Interviewer: One glutamate stands out at this site, on a helix it shares with a nearby histidine, lysine and arginine. It belongs to our target, a PRD domain-containing protein from Vagococcus acidifermentans.

The target sequence is: MISNERRGIVDVHTQKAEILTNSPDREALEKTMSFIDGLLSEKDIKPTPVQYVVMMNHVNEMIKRSITQDRLPEFDLEMFADVSEESLGMAMQVVECIGKLSEEEGYLLSIHFETAKNN

The starting minibinder, with 73 residues, is: VSISFSSKTLVTDIATLVIMFLLLLILIYLRRNGGGANKEEKQKAADEILLGALKGVREIRREVEEEEEERRQ

Predicted complex (target, then binder):
């Protein structure tokens, strides 16, 4: 009998493995997540396992857009007015790490850092 | 105005926006209600929603990619 907590952990590992397997550039994804791990450690931010895999999926989508050069649809940056400068700064470093992305990508990613920071 | 959509591009955009929108709602919810004794319980509920959404978005993406491969055959 598997508890709900153990089932959630298994599901996180399953999703993580699927994201890596299906990534168009697994090496870039692993490099970028290692960079993110360093940023999180430096700021003592501890995302939950679910928050981490959701962020990893988002980073993988950023890598896809970096490869294809497809841009995100236009959205209102005022939605991000309450995101801390710390969270946005971390996200902009990730955008630079991946490369060939617009700054709008940093605003979307910053929510992942801000949410984890509020844990 | 001519809009050209690839199913793969559309799914990627939708996946990003759905997850971002959910994260924004969770952030607002936890900031308004996150103080006090039951913060951990609310965070677990938020994580269950996020995980479900992630699984759903990735299933839809897989289905779209399978349809595109069939169309090429």
């Amino acid at each position: 009998m598997i508890s709900n907590e153990r089932r959630g952990i298994v599901d996180v590992h399953t999703q993580k493995a699927e994201i890596l397997t299906n990534s168009p550039d697994r090496e870039a994804l692993e490099k970028t997540m290692s960079f993110i791990d360093g940023l999180l450690s430096e700021k003592d931010i501890k995302p939950t396992p679910v928050q981490y895999v959701v962020m990893m999926n988002h980073v993988n989508e950023m890598i896809k857009r970096s490869i294809t050069q497809d841009r995100l649809p236009e959205f209102d940056l005022e939605m991000f007015a309450d995101v801390s400068e710390e969270s946005l700064g971390m996200a902009m470093q990730v955008v630079e790490c991946i490369g060939k992305l617009s700054e709008e990508e940093g605003y979307l990613l910053s929510i992942h850092f801000e949410t984890a920071k509020n844990n | 105005v001519s809009i050209s959509f690839s199913s793969k591009t559309l799914v990627t955009d939708i996946a990003t926006l759905v997850i971002m929108f959910l994260l924004l709602l969770i952030l607002i919810y936890l900031r308004r209600n996150g103080g006090g004794a039951n913060k951990e319980e609310k965070q677990k509920a938020a994580d269950e929603i996020l995980l479900g959404a992630l699984k759903g978005v990735r299933e839809i993406r897989r289905e779209v990619e399978e349809e595109e491969e069939e169309r090429r055959q």

How do the two meet?

Designer: That glutamate is target Glu61, and both binder helices reach it. The first also covers the target's hydrophobic Leu108 and Ile111, while the second lies across Val50, Val53 and Val54. All structures and outcomes here come from computation, with no experimental measurement. Each candidate carries replacements in the binder and is compared with the parent, the best design so far.

Interviewer: What are Leu23Pro and Leu51Asp likely to do to binding?

Designer: Likely diminish it severely. Binder Leu23, in the first helix, rests on target Ile111, His112 and Thr115, and Leu51, in the second, on Val12 and Val50. The candidate has no reliably modelled pose. Proline may disrupt the helix, and aspartate probably suits those valines poorly.

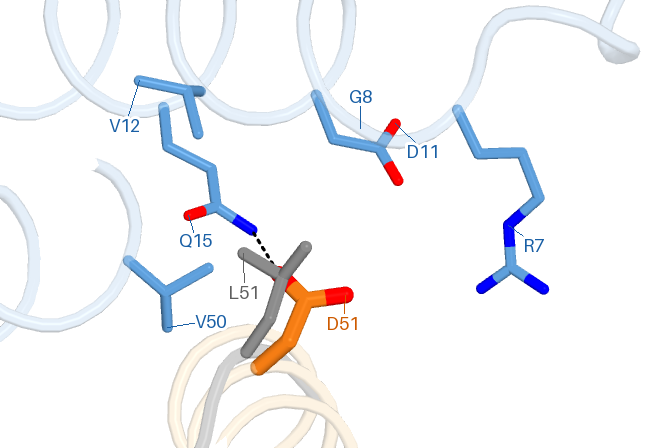
Leu51Asp near target Asp11, Val12 and Val50, with the old side chain gray, the new one orange and target residues blue. The close-ups each come from a single predicted structure, whose polar contacts are dashed; the description keeps to bonds found in a majority of the models.

Interviewer: Do Leu24Ala and Leu51Ala tend to improve or spoil binding?

Designer: They tend to spoil it, by prediction. Binder Ala24 only grazes target Ile111, which the leucine covers, and Ala51 keeps Val50 but loses Val12. Reduced hydrophobic contact is a plausible cause.

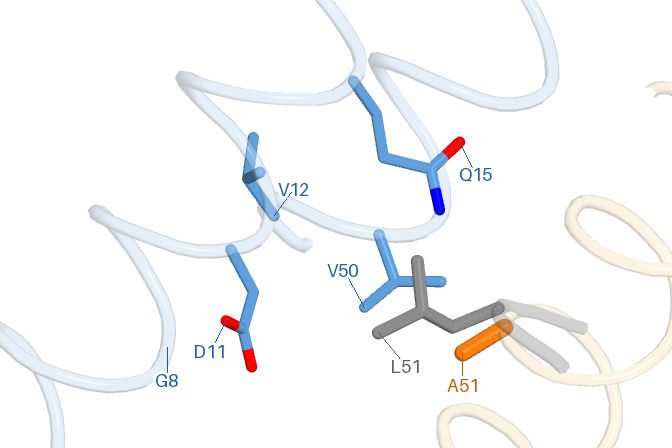
Leu51Ala beside target Val12 and Val50.

Interviewer: Rank Leu30Gln with Arg58Gln against the parent. Which binds more strongly?

Designer: The candidate appears stronger in the model and becomes the parent. Binder Gln30 brushes target Thr115, Asn118 and Asn119, where leucine makes no steady contact. Gln58 keeps the hydrogen bond to target Asn57 but gives up Ile19 and the salt bridge to Glu18. Binder Arg61 switches from target Glu61 to Glu18, perhaps compensating. Neither replacement can be credited alone.

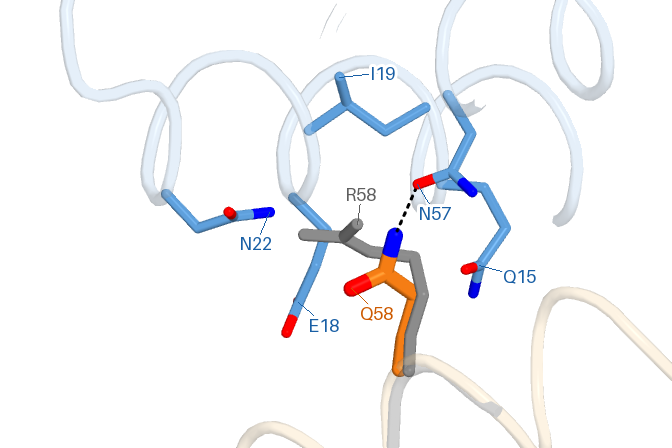
Arg58Gln among target Glu18, Ile19 and Asn57.

Interviewer: I'm deciding whether to order Thr16Glu with Leu24Tyr. Better or worse?

Designer: Neither, predicted binding is about the same, so the parent stays. Binder Glu16 trades threonine's hydrogen bond to target Arg65 for a salt bridge and bonds to His58, but sits near the like-charged Glu61, which may cancel the benefit. Tyr24 keeps target Ile111 and hydrogen-bonds to the Met79 backbone.

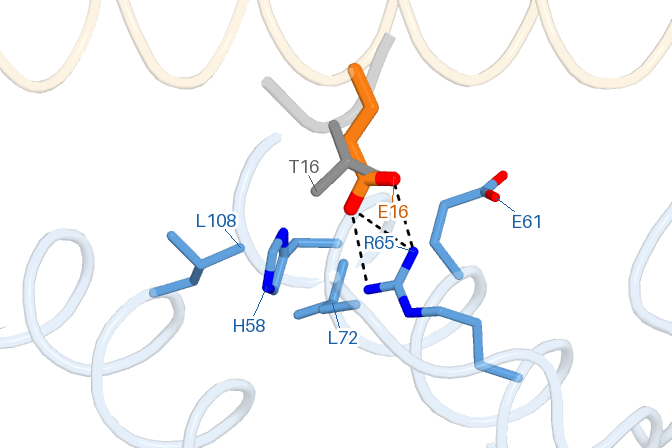
Thr16Glu near target His58, Glu61 and Arg65.

Interviewer: What happens to affinity with Thr12Ser and Met20Ala?

Designer: Predicted affinity rises, and both carry forward. Binder Ser12 hydrogen-bonds to target Glu61, where the parent's threonine simply packs. Ala20 loses methionine's contact with target Met79 and only skims Leu108 and Ile111. Meanwhile binder Thr16 gains target Leu72, and Leu17 gains Pro73 and Leu108, so smaller side chains may let the first helix settle better.

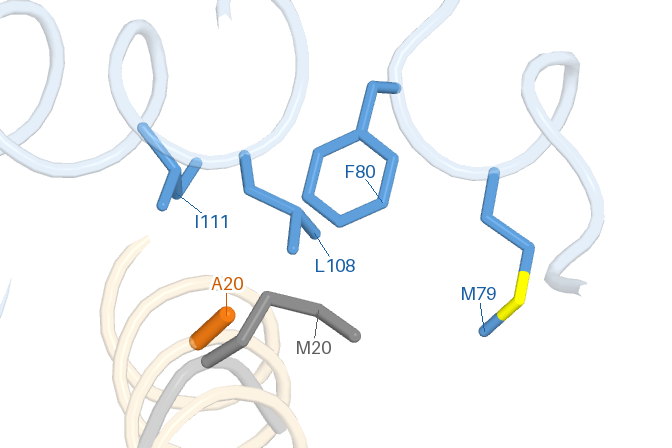
Met20Ala facing target Met79, Leu108 and Ile111.

Interviewer: How do Asp47Leu and Lys55Ser look for binding?

Designer: Very poor, with a steep predicted decline. In the binder's second helix, Leu47 still lies against target Thr48 and Val50 and adds Gln51, but cannot make aspartate's hydrogen bond to Thr48. Ser55 bonds to target Gln15 but forfeits lysine's salt bridge with Asp11. Either polar loss could matter.

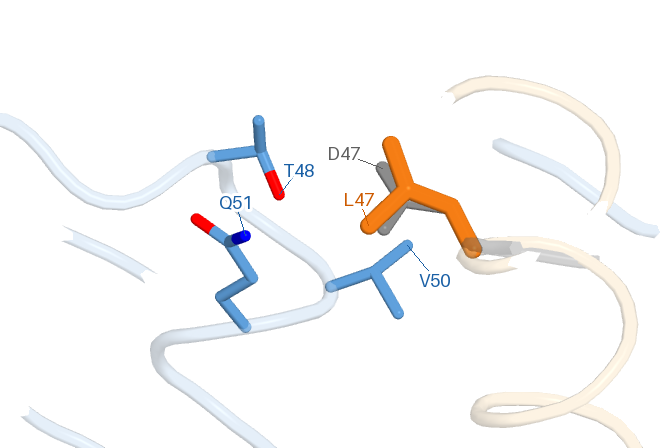
Asp47Leu beside target Thr48, Val50 and Gln51.

Interviewer: What are Leu54Arg and Glu65Arg likely to do?

Designer: Likely weaken binding greatly. Binder Leu54 nestles against target Gln15, Val53, Val54 and Asn57. Arginine hydrogen-bonds to the two polar residues but abandons both valines. Binder position 65 has no steady contact either way, so I suspect the lost hydrophobic fit, though it isn't isolated.

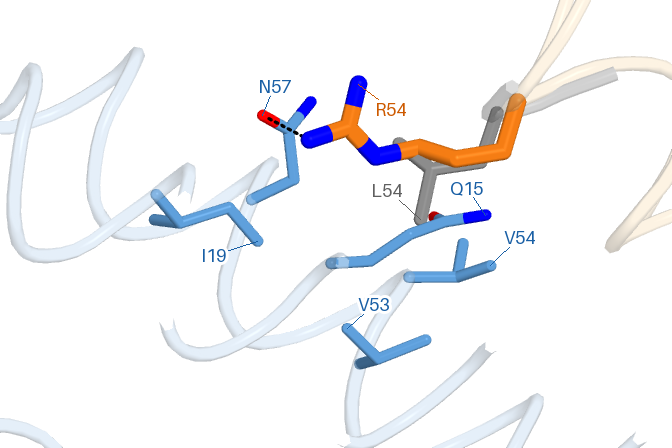
Leu54Arg among target Gln15, Val53, Val54 and Asn57.

Interviewer: Would Leu23Tyr with Leu54Trp improve or spoil binding?

Designer: It is predicted to spoil it badly, and no dependable pose emerges. Large aromatic rings replace the binder leucines that sit against target His112 and Val53, respectively. Crowding is plausible, but there are no new contacts to check.

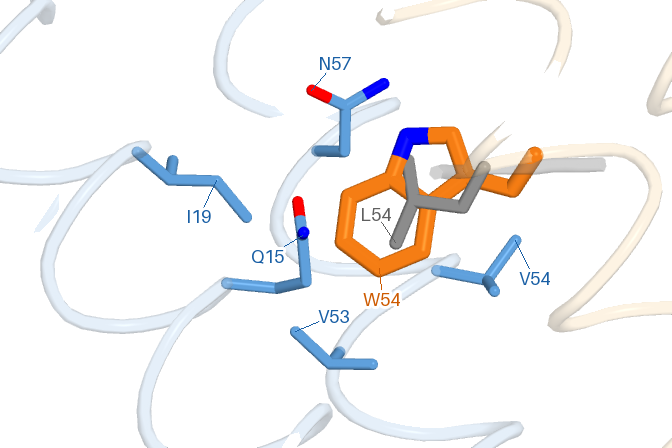
Leu54Trp near target Val53, Val54 and Asn57.

Interviewer: Which ranks higher, the parent or Leu27Ile with Asp47Ala?

Designer: The parent is predicted to bind far more strongly. Binder Ile27 keeps target Ile111 and Glu114 and exchanges Asn118 for Thr115, a modest shift. Ala47 keeps only target Val50, and both it and binder Gln43 lose Thr48. That again suggests the aspartate helps hold the target's loop.

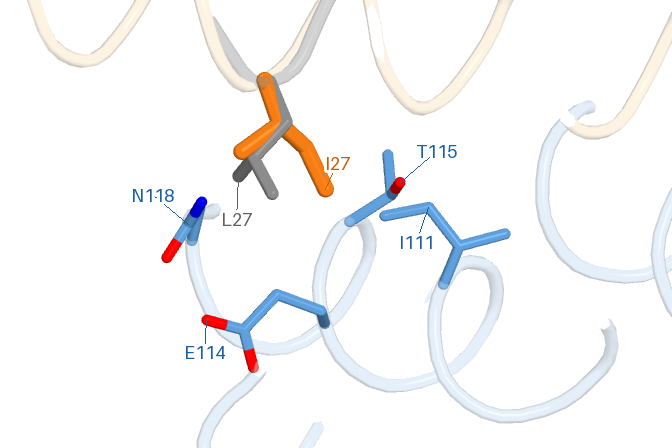
Leu27Ile near target Ile111, Glu114, Thr115 and Asn118.

Interviewer: If I order Ser12Pro with Leu51Arg, is binding better or worse?

Designer: Worse, modelled binding drops. Binder Pro12 loses serine's hydrogen bond to target Glu61, and nearby Thr16 loses Arg65 and Leu72. Arg51 keeps target Val50 and forms a salt bridge with Asp11, but binder Lys55 loses its own, so that bridge merely changes hands.

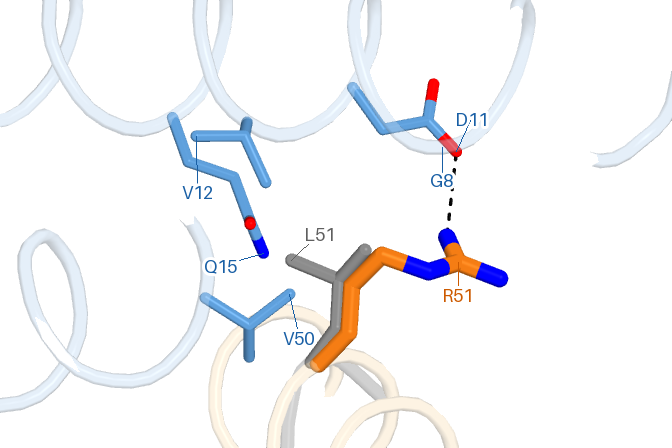
Leu51Arg beside target Asp11, Gln15 and Val50.

Interviewer: What happens to affinity when Ala20Val and Leu23Phe go in?

Designer: Computed affinity holds steady, and the parent stays. Binder Val20 packs against target Phe80 and Leu108, where alanine makes only light contact. Phe23 retains leucine's partners and adds target Val54. The extra hydrophobic bulk seems tolerated but brings no net gain.

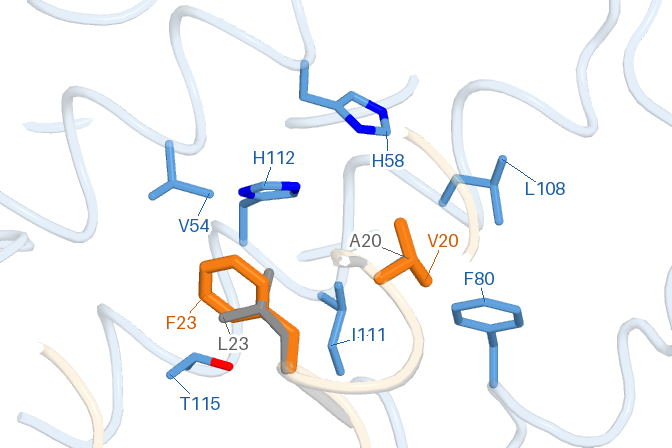
Ala20Val and Leu23Phe near target Val54, Phe80, Leu108 and His112.

Interviewer: How does Gln30Leu with Asp47Leu look?

Designer: Very poor by prediction, with no trustworthy pose. Binder position 30, which just brushes target Asn118, reverts to a leucine that docks in the starting design. Suspicion therefore falls more on removing binder Asp47 and its hydrogen bond to target Thr48.

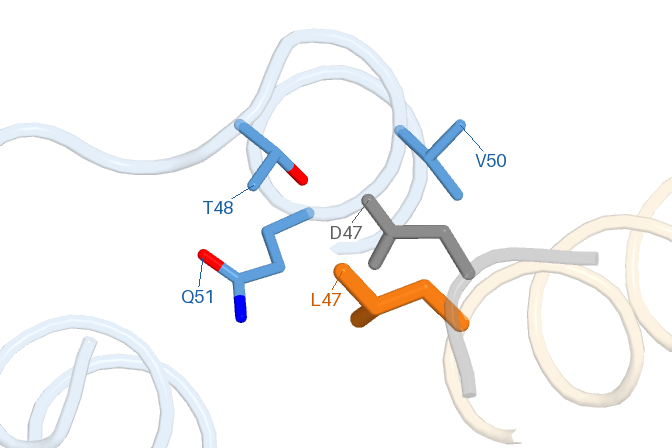
Asp47Leu laid onto the parent's pose, beside target Thr48, Val50 and Gln51.

Interviewer: What are Asp13Ile and Arg61Lys likely to do to binding?

Designer: Likely enhance it, and this becomes the parent. Binder Ile13 gives up aspartate's salt bridge with target Arg65 and lightly touches the loop at Arg71, Leu72 and Pro73. Binder Lys61 pairs with target Glu61 in place of Glu18, though near the like-charged Lys64. Some first-helix packing disappears too, so the contacts don't clearly explain the gain.

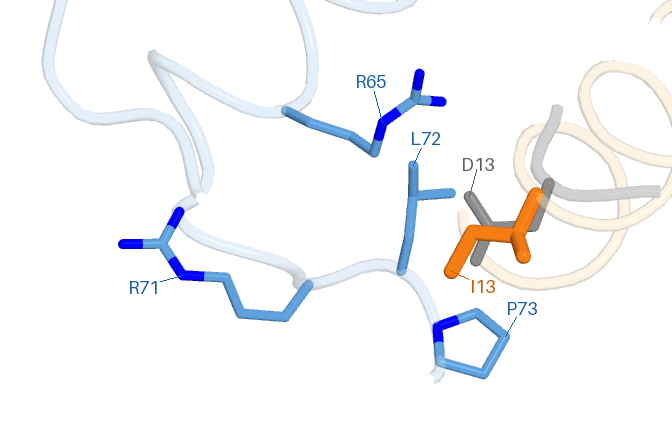
Asp13Ile near target Arg65, Arg71, Leu72 and Pro73.

Interviewer: Do Thr16Trp and Leu23Tyr tend to help or harm?

Designer: They harm predicted binding considerably. Binder Trp16 loses the hydrogen bond to target Arg65 and spreads over Val54, Asn57, His58 and Glu61. Tyr23 keeps target His112 and Thr115 and adds Val54 and Ile111. Two large rings may displace the helix, since binder Leu27 and Arg31 both lose packing farther along.

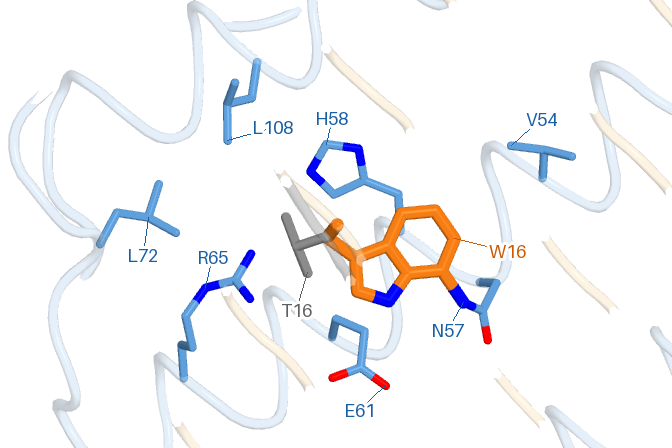
Thr16Trp among target Val54, His58, Glu61 and Arg65.

Interviewer: Rank Thr16Ile with Arg62Lys against the parent.

Designer: They look equivalent in the model, so neither replacement is kept. Binder Ile16 exchanges the bond to target Arg65 for packing on His58 and Glu61, suggesting that bond is dispensable. Lys62 preserves arginine's positive charge and its salt bridge with target Glu18.

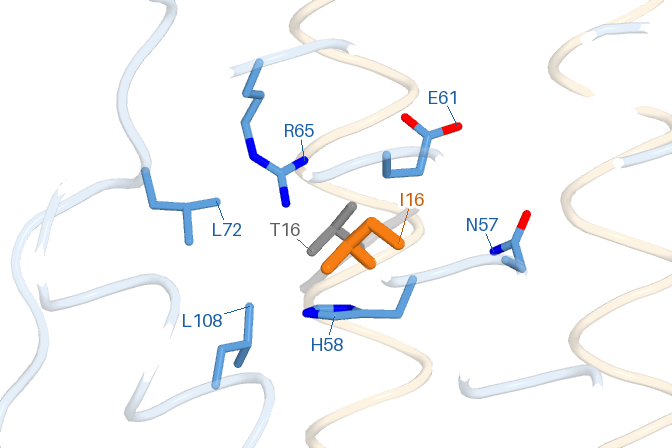
Thr16Ile near target His58, Glu61 and Arg65.

Interviewer: Would an order of Thr16Arg with Leu51Lys bind better or worse?

Designer: Much worse, by prediction, and no convincing pose forms. Binder Arg16 would bring a positive charge toward target Arg65, threonine's partner. Lys51 would put a charge where leucine covers target Val12 and Val50, despite Asp11 nearby. Either might be responsible.

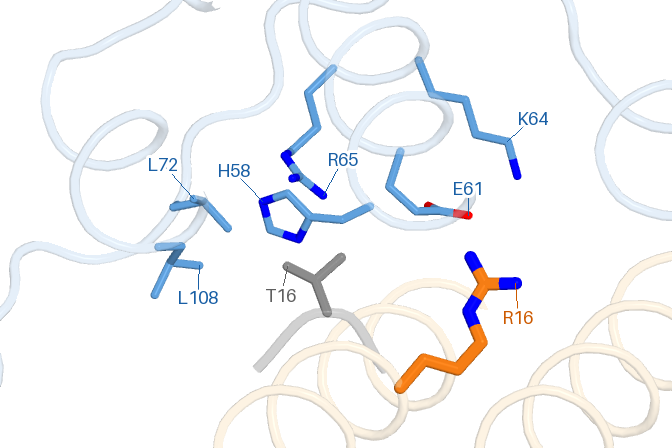
Thr16Arg laid onto the parent's pose, near target Glu61, Lys64 and Arg65.

Interviewer: What happens to affinity with Ile19Leu and Leu23Ala?

Designer: Expected affinity stays level, and the parent remains. Binder position 19 stays marginal, brushing target Asn57 and His112 instead of Val54 and Asn57. Ala23 loosens leucine's contact with target His112 and Thr115, but binder Leu27 gains Thr115, and Gln30 and Arg31 bond to Asn118, possibly making up the difference.

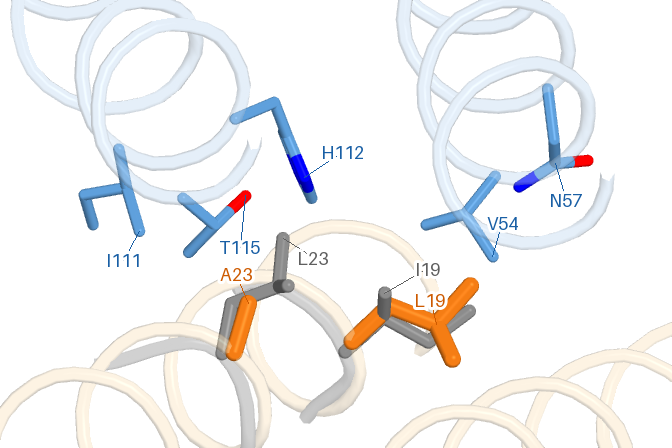
Ile19Leu and Leu23Ala near target Asn57, His112 and Thr115.

Interviewer: How do Gln43Asn and Leu51Phe look for binding?

Designer: Poor, as predicted binding deteriorates. The shorter binder Asn43 loses target Thr48 and the hydrogen bond to Asn119. Phe51 adds target Gln15 and Val53 to leucine's partners, while binder Leu54 loses Gln15. Lost reach or crowding could explain it.

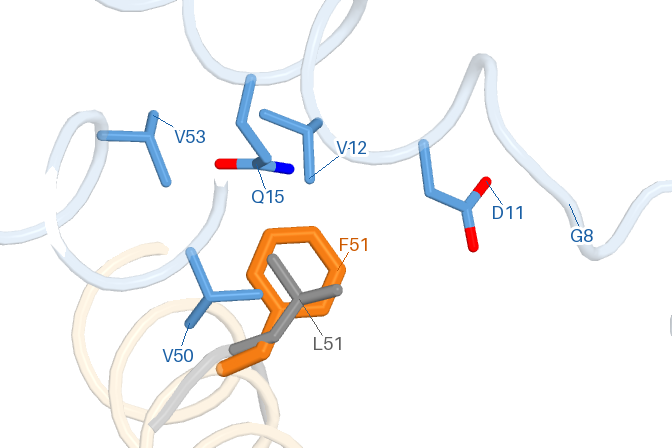
Leu51Phe among target Val12, Gln15, Val50 and Val53.

Interviewer: What are Ser12Gly and Arg31Lys likely to do?

Designer: Likely nothing much, so the parent stands. Binder Gly12 loses the hydrogen bond to target Glu61, which apparently isn't essential. Lys31 reproduces arginine's salt bridge with target Glu114 and its hydrogen bond to the Asp82 backbone.

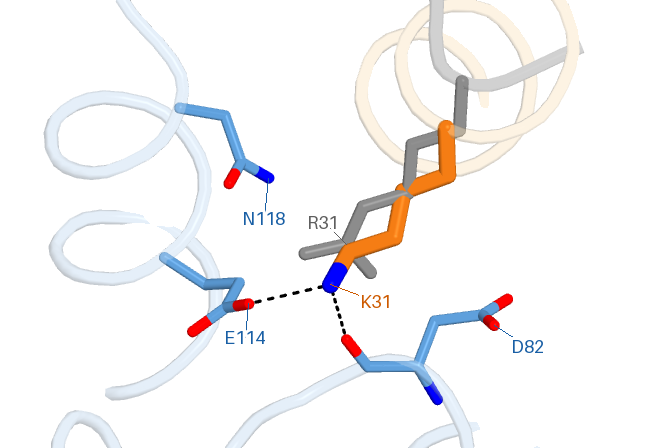
Arg31Lys beside target Asp82 and Glu114.

Interviewer: Which design comes out best overall?

Designer: The one combining Thr12Ser, Asp13Ile, Met20Ala, Leu30Gln, Arg58Gln and Arg61Lys. It is predicted to bind far better than the start, with a confidently modelled interface.

Its sequence is: VSISFSSKTLVSIIATLVIAFLLLLILIYQRRNGGGANKEEKQKAADEILLGALKGVQEIKREVEEEEEERRQ

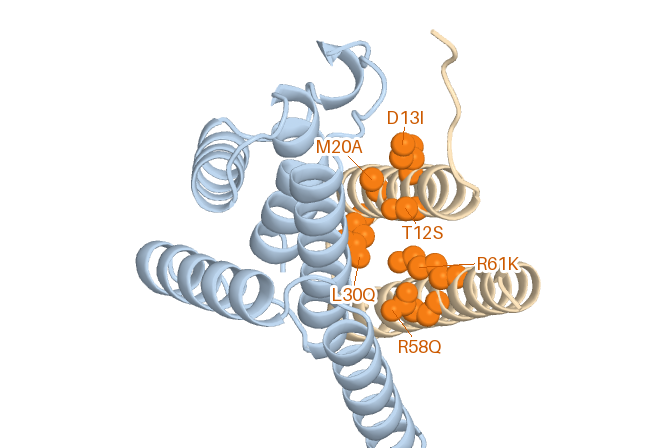
The final complex, with the target pale blue, the binder pale orange and side chains that differ from the start as orange spheres.

Interviewer: So what does this target want from a binder?

Designer: With the caveat that every replacement comes paired, the predictions favor a second helix with Asp47 bonding to target Thr48, and Leu51 and Leu54 covering the target's valines. Every candidate altering one of those three fares worse. Around them, the best design has Gln43 reaching target Asn119, and positive side chains at 55, 61 and 62 meeting target Asp11, Glu61 and Glu18.

The first helix seems more forgiving. The predictions favor small residues at binder positions 12 and 20, hydrophobic contact from 17, 23, 24 and 27, and arginine or lysine at 31 for target Glu114. Position 16 accepts threonine, isoleucine or glutamate, and 23 accepts alanine, leucine or phenylalanine. They argue against helical prolines, tryptophan or arginine at 16, tyrosine at 23, and charge or extra bulk at 51 and 54, even where these add contacts.